# Substitutions in a minibinder against a GrpB family protein

The target was a GrpB family protein from Acidiphilium.

Target sequence: MDHVEMAEYDPAWPGMFETEARLLKRVLPPGFIVRMEHIGSTAVPGIAAKPVIDILAGVRDVEEARTIASPLLAPNGYTIWTGNPFTDRIMFIKGLPPAAVRRTHHLHMALLDGAMWDTLVFRDLLRADAAERVAYETLKRDLAIRFRDDRNGYTAAKSEHIQAAMQRARINVSR

Starting minibinder sequence: EEEEEEDAEALLDLFEIIMFELIDDFDNEDGMDLLGEAMRRLFRRIRRILRRGRSTRQDLIEFMREFIDEFARRAAEQQ

All structures and binding outcomes described here were predicted from computed models, not measured.

## Variant 1: A72M

Under A72M, predicted binding to the target was essentially unaffected. Neither the starting design nor this variant, with its longer side chain in binder helix 3, could be placed reliably on the target. The starting design remained the reference, the best design so far and the basis for the next variant.

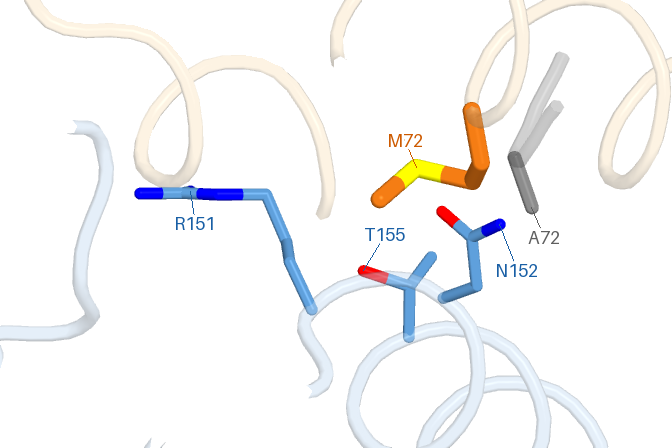
A72M is shown near target Arg151, Asn152 and Thr155, with the old side chain gray, the new one orange and target residues blue. These views use one predicted model apiece and draw its polar contacts as dashes; a bond that most other predictions lack is treated as absent in the text.

## Variant 2: D24N/D27E

When D24N/D27E was applied, predicted binding stayed flat. The pair removed a charge from binder helix 1 and lengthened an acidic side chain in the following loop. The binding geometry remained uncertain, and neither substitution was kept.

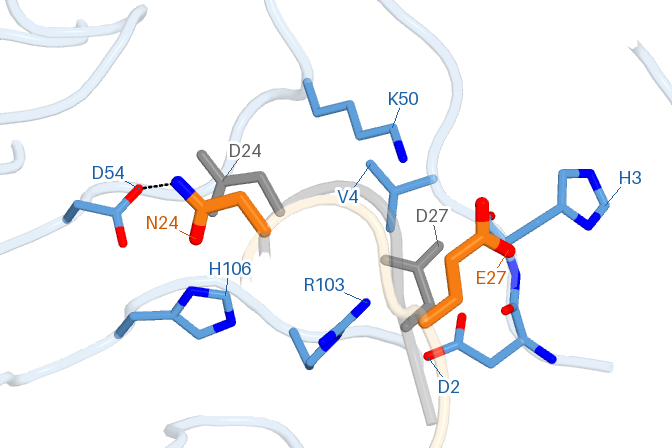
D24N and D27E are shown with target Asp2, Lys50, Asp54, Arg103 and His106.

## Variant 3: I17L/G36I

In this binder, I17L/G36I reduced predicted binding. It moved a side-chain branch in helix 1 and replaced a helix 2 glycine with a bulky residue. Without a dependable model of either complex, contacts could not explain the loss.

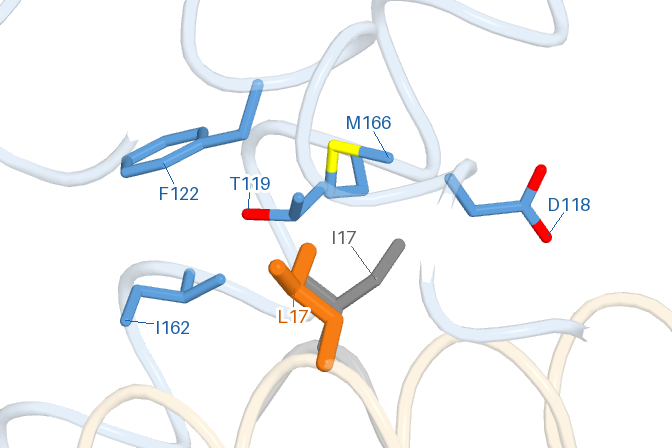
I17L is shown among target Thr119, Phe122, Ile162 and Met166.

## Variant 4: A72H

With A72H, the expected affinity stayed put. Like methionine, histidine at this helix 3 position left the binder without a well-defined placement, and the starting design remained the reference.

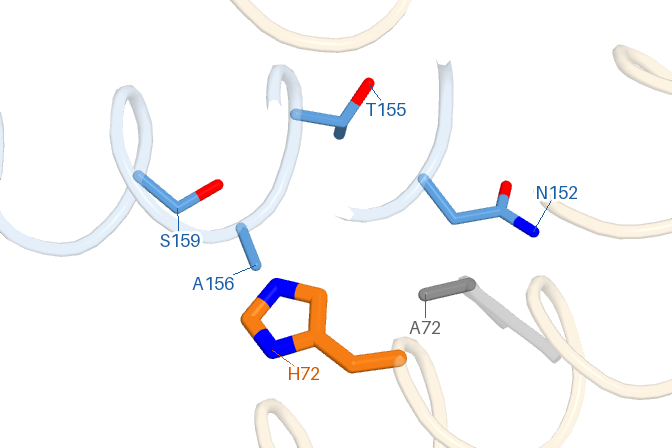
A72H is shown beside target Asn152, Thr155, Ala156 and Ser159.

## Variant 5: M19F/A75Y

When M19F/A75Y was introduced into the reference, predicted binding improved, and a credible complex emerged. In binder helix 1, Phe19 lay against target Trp81 and Phe86. In helix 3, Tyr75 rested on target Arg151 and hydrogen-bonded to target Asp2. Broad, rigid aromatic rings plausibly anchored the binder at two separate patches, although their contributions could not be separated. This variant became the reference.

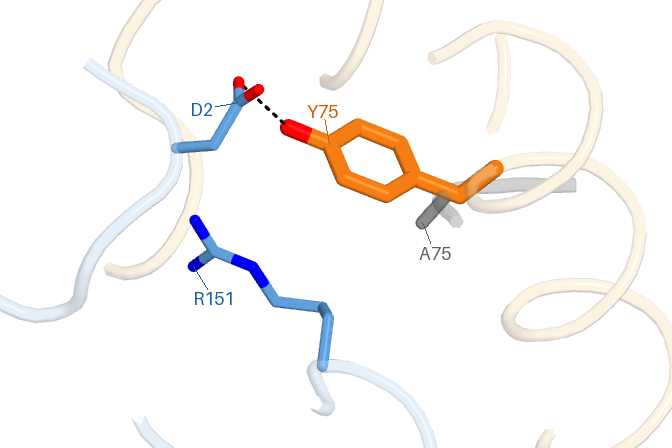
A75Y is shown with target Asp2 and Arg151.

## Variant 6: D27S/R57S

The D27S/R57S variant brought no predicted gain or loss and was set aside. Binder Asp27 had formed a salt bridge with target Lys50, whereas Ser27 hydrogen-bonded to target Asp2. In helix 3, Arg57 had only grazed target Gln163, and Ser57 made no lasting contact. One polar interaction in the loop may have compensated for the other.

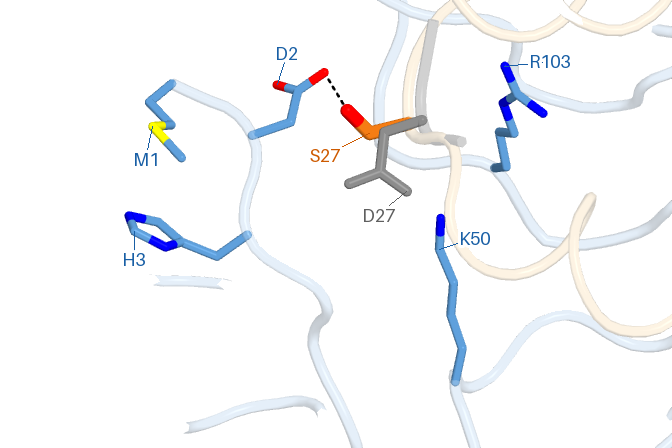
D27S is shown near target Asp2, His3, Lys50 and Arg103.

## Variant 7: E21Y/L22H

Under E21Y/L22H, modelled binding was about the same. In binder helix 1, Tyr21 retained the glutamate's contacts with target Phe122, Ile162 and Lys158, but exchanged a hydrogen bond to target Tyr136 for one to the Thr119 backbone. Binder His22 kept the leucine's contact with target Thr155, adding packing against Lys158 and a hydrogen bond to Ser159. Among other shifts, binder Tyr75 lost its bond to target Asp2. The changes apparently balanced, and the reference stood.

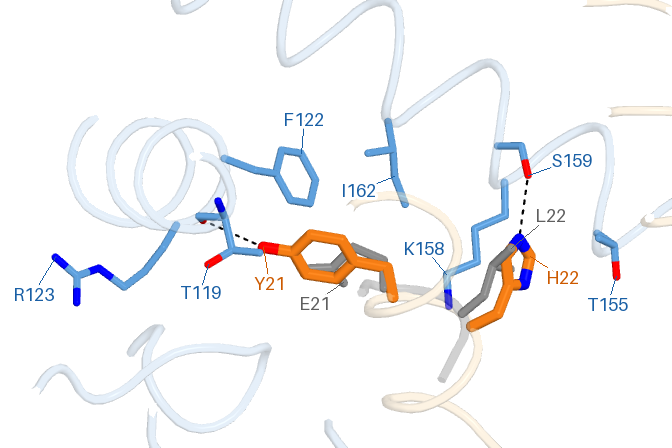
E21Y and L22H are shown with target Thr119, Phe122, Thr155, Lys158, Ser159 and Ile162.

## Variant 8: E16M/R40K

When E16M/R40K was applied, predicted binding went down. In the reference, Glu16 of helix 1 touched target Phe86 and Ala115 and formed a salt bridge with Arg89. Binder Arg40, in helix 2, lay against target Pro85 and hydrogen-bonded to the backbone of Gly83 and Asn84. The variant could not be placed reliably, perhaps because methionine is a poor polar partner for arginine and lysine cannot reproduce arginine's spread of hydrogen-bond donors.

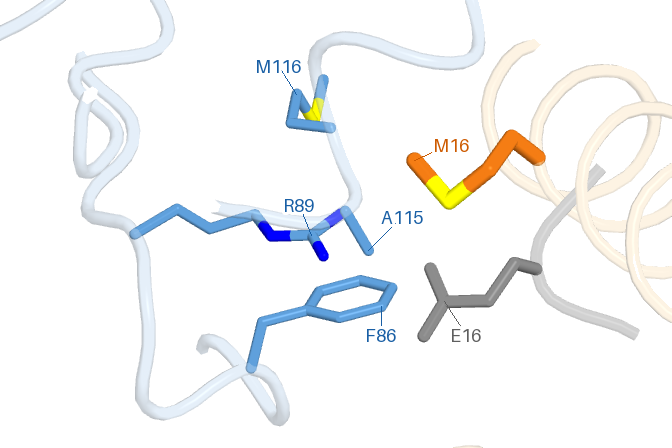
E16M is shown beside target Phe86, Arg89, Ala115 and Met116.

## Variant 9: F19V/A72V

In this binder, F19V/A72V lowered computed binding and left the complex ill-defined. Binder Phe19 had contacted target Trp81 and Phe86, while binder Ala72 had sat against target Asn152. Valine may have been too short to reach the aromatic pair or poorly suited to either helical site.

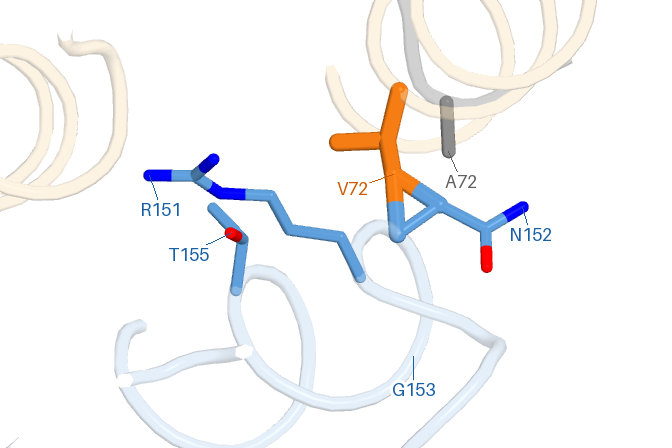
A72V is shown near target Arg151, Asn152, Gly153 and Thr155.

## Variant 10: I17T/F26D

With I17T/F26D, the expected affinity decreased sharply, and no trustworthy arrangement remained. Ile17 of binder helix 1 had nestled against target Phe122 and Met166, a nonpolar patch likely to disfavor threonine's hydroxyl. Binder Phe26 had made a backbone hydrogen bond to target Arg103. Aspartate could in principle keep that bond, so any harm it did may have come through the loop's shape or charge.

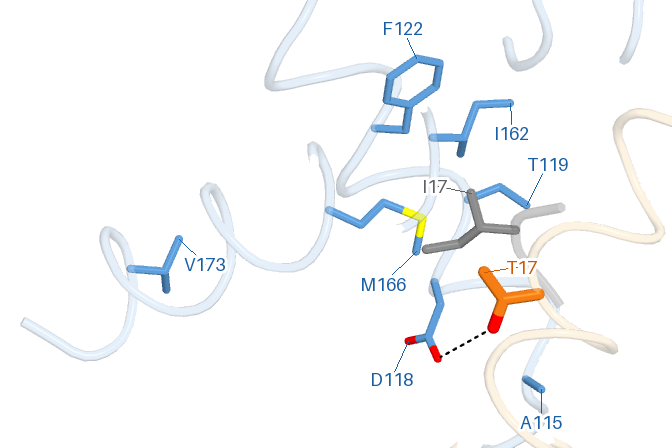
I17T is shown among target Thr119, Phe122, Ile162 and Met166.

## Variant 11: F26L/D27P

When F26L/D27P was introduced into the reference, predicted binding weakened and the placement became uncertain. These binder loop residues had supplied the backbone bond to target Arg103 and the salt bridge to target Lys50. Since losing that bridge had been tolerated in the serine variant, proline's constrained backbone or removal of the aromatic ring seemed the likelier cause.

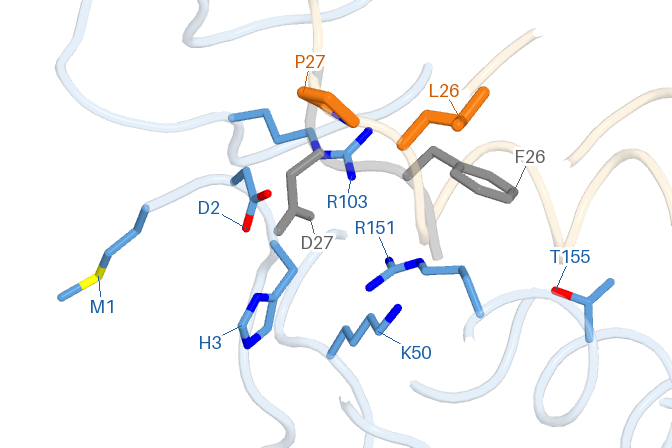
F26L and D27P are shown with target Asp2, Lys50, Arg103 and Arg151.

## Variant 12: D27G/F43Y

The D27G/F43Y variant was predicted to bind worse and was dropped. In the reference, Asp27 paired with target Lys50, and Phe43 of helix 2 leaned on target Phe86. Glycine may have loosened the loop, or tyrosine's hydroxyl may have disturbed a nonpolar contact, but the modelled complex was too uncertain to tell.

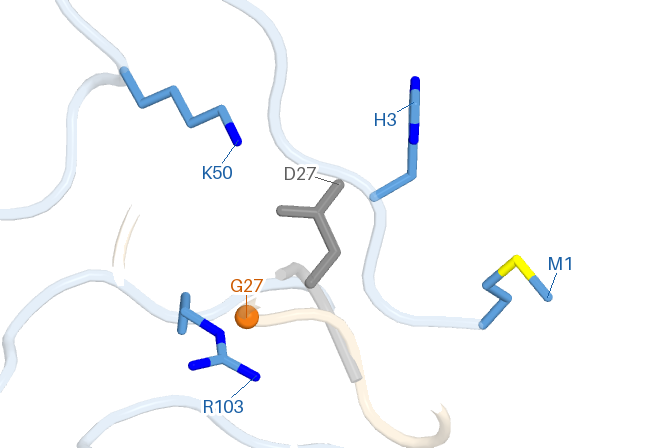
D27G is shown near target Met1, His3, Lys50 and Arg103.

## Variant 13: I17T/A72N

Under I17T/A72N, predicted binding was worse, with no dependable geometry. The pair altered the binder residues that had met target Phe122 and Met166 (Ile17) and target Asn152 (Ala72). A second loss involving Thr17 suggested a need for a hydrophobic side chain there, although threonine was never tested alone.

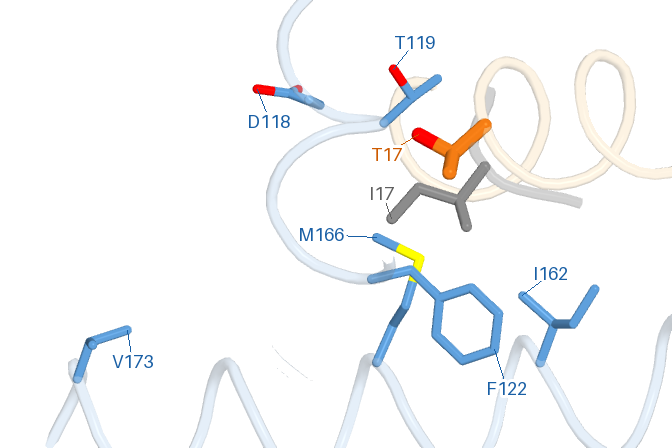
I17T is shown beside target Asp118, Phe122, Ile162 and Met166.

## Variant 14: D24A/D33E

When D24A/D33E was applied, computed binding fell and the binder lost its defined position. Asp24 of helix 1 had hydrogen-bonded to target His106 and made a backbone bond with Lys50, while lying near the like-charged target Asp54. Binder Asp33, in helix 2, had hydrogen-bonded to target Trp81. Any relief of repulsion by alanine was apparently outweighed, perhaps by disruption of the bonds to the target's histidine or tryptophan. The M19F/A75Y design remained the reference.

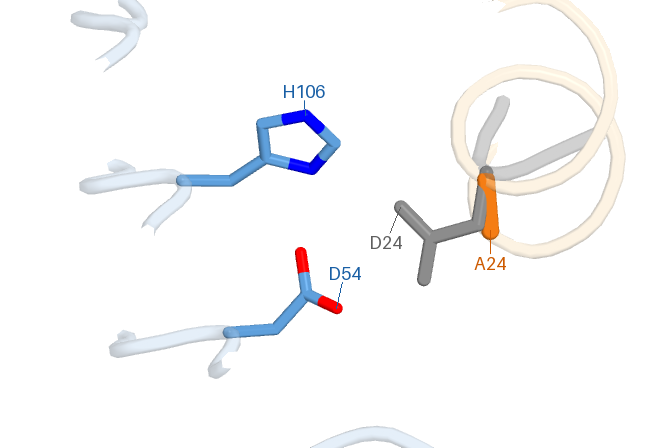
D24A is shown with target Asp54 and His106.

## Variant 15: L14I/E16Q

In this binder, L14I/E16Q boosted predicted binding. In helix 1, Ile14 contacted target Gln163 and Met166, as leucine had. Binder Gln16 stayed against target Phe86 and Ala115 and replaced the salt bridge to Arg89 with a hydrogen bond. Such similar contacts did not readily explain the gain. Unlike methionine, glutamine could retain a polar link while removing charge from a very acidic binder, which may have helped. Both substitutions were carried forward.

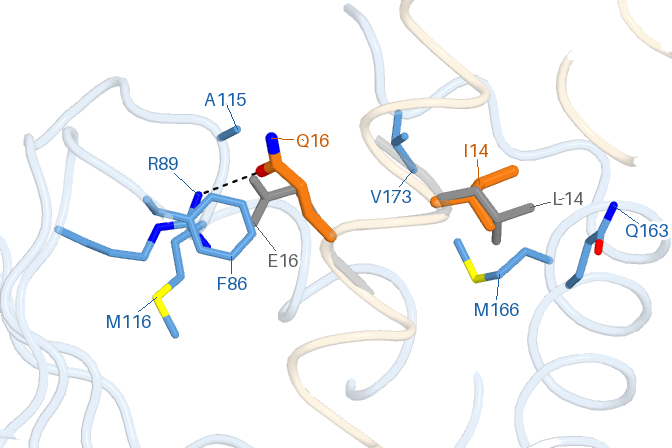
L14I and E16Q are shown with target Phe86, Arg89, Ala115, Gln163 and Met166.

## Variant 16: D27E/G36A

With D27E/G36A, the expected affinity increased greatly. In the binder loop, Glu27 kept the salt bridge to target Lys50, and added packing against target Asp2 and backbone hydrogen bonds with Asp2 and Arg103. In helix 2, Gly36 had only brushed target Gly83 and Pro85, whereas Ala36 fitted against Trp81 and Pro85. Binder Leu22, Asp25 and Phe43 gained contacts with target Lys158, Val4 and Pro85, respectively, while binder Ile14 lost touch with target Met166.

Alanine plausibly filled a small gap and steadied the helix, where the isoleucine of variant 3 may have been too large. D27E had brought no gain in variant 2, but with a different partner and background, so neither substitution could take sole credit. This variant became the reference.

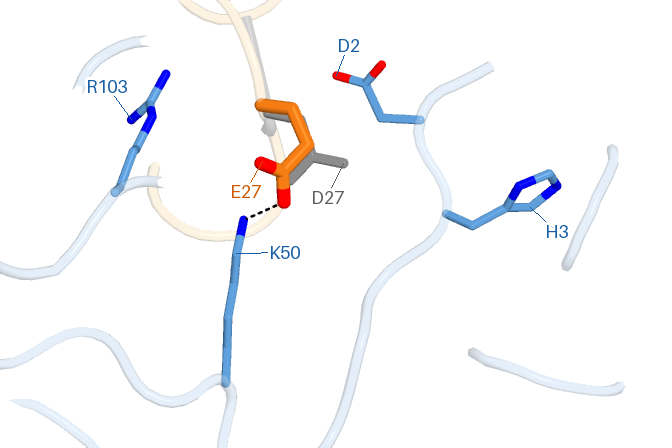
D27E is shown near target Asp2, His3, Lys50 and Arg103.

## Variant 17: D13I

When D13I was introduced into the reference, predicted binding improved. Asp13 of binder helix 1 had lain close to the like-charged target Asp118, whereas Ile13 packed against both Asp118 and Ala115. Binder Gln16 lost its contacts with target Ala115, and binder Ile17 its contact with target Asp118. Replacing repulsion with packing probably outweighed those losses, and the substitution was kept.

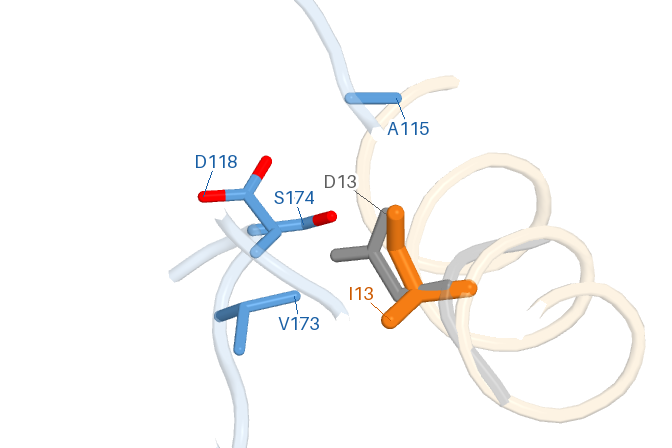
D13I is shown beside target Ala115, Asp118, Val173 and Ser174.

## The combined design: D13I/L14I/E16Q/M19F/D27E/G36A/A75Y

Variant 17 was the best design overall, with a confidently modelled interface and far better predicted binding than the starting design.

Final sequence: EEEEEEDAEALLIIFQIIFFELIDDFENEDGMDLLAEAMRRLFRRIRRILRRGRSTRQDLIEFMREFIDEFARRYAEQQ

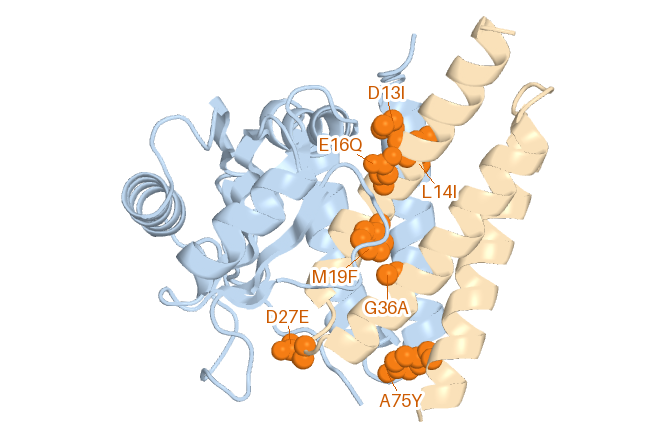
The final complex is shown with the target pale blue, the binder pale orange and side chains that differ from the start as orange spheres.

## What the predictions favored

Binder helix 1 carried much of the interface. The predictions favored aliphatic side chains at position 13, against target Ala115 and Asp118, and at position 17, against target Phe122, Ile162 and Met166. They also favored a hydrogen-bonding residue at position 16, facing target Arg89. Binder Phe20, never varied, occupied a site lined by target Ile39, His108 and Met116, while binder Glu21, Asp24 and Asp25 made polar links to target Tyr136, His106 and Lys158, respectively.

The target patch of Trp81, Pro85 and Phe86 was best matched by phenylalanine at binder positions 19 and 43, a small alanine at 36, and arginine at 40 to bond with the adjacent backbone. Elsewhere, the preferred design placed glutamate at 27 by target Lys50 and tyrosine at 75 against target Arg151.

The predictions argued against an acidic residue at binder position 13. Less certainly, because these substitutions came in pairs, they disfavored threonine at 17, valine at 19, bulk at 36, proline or glycine at 27, replacement of Phe26, and disruption of the hydrogen bonds at 16, 24, 33 and 40.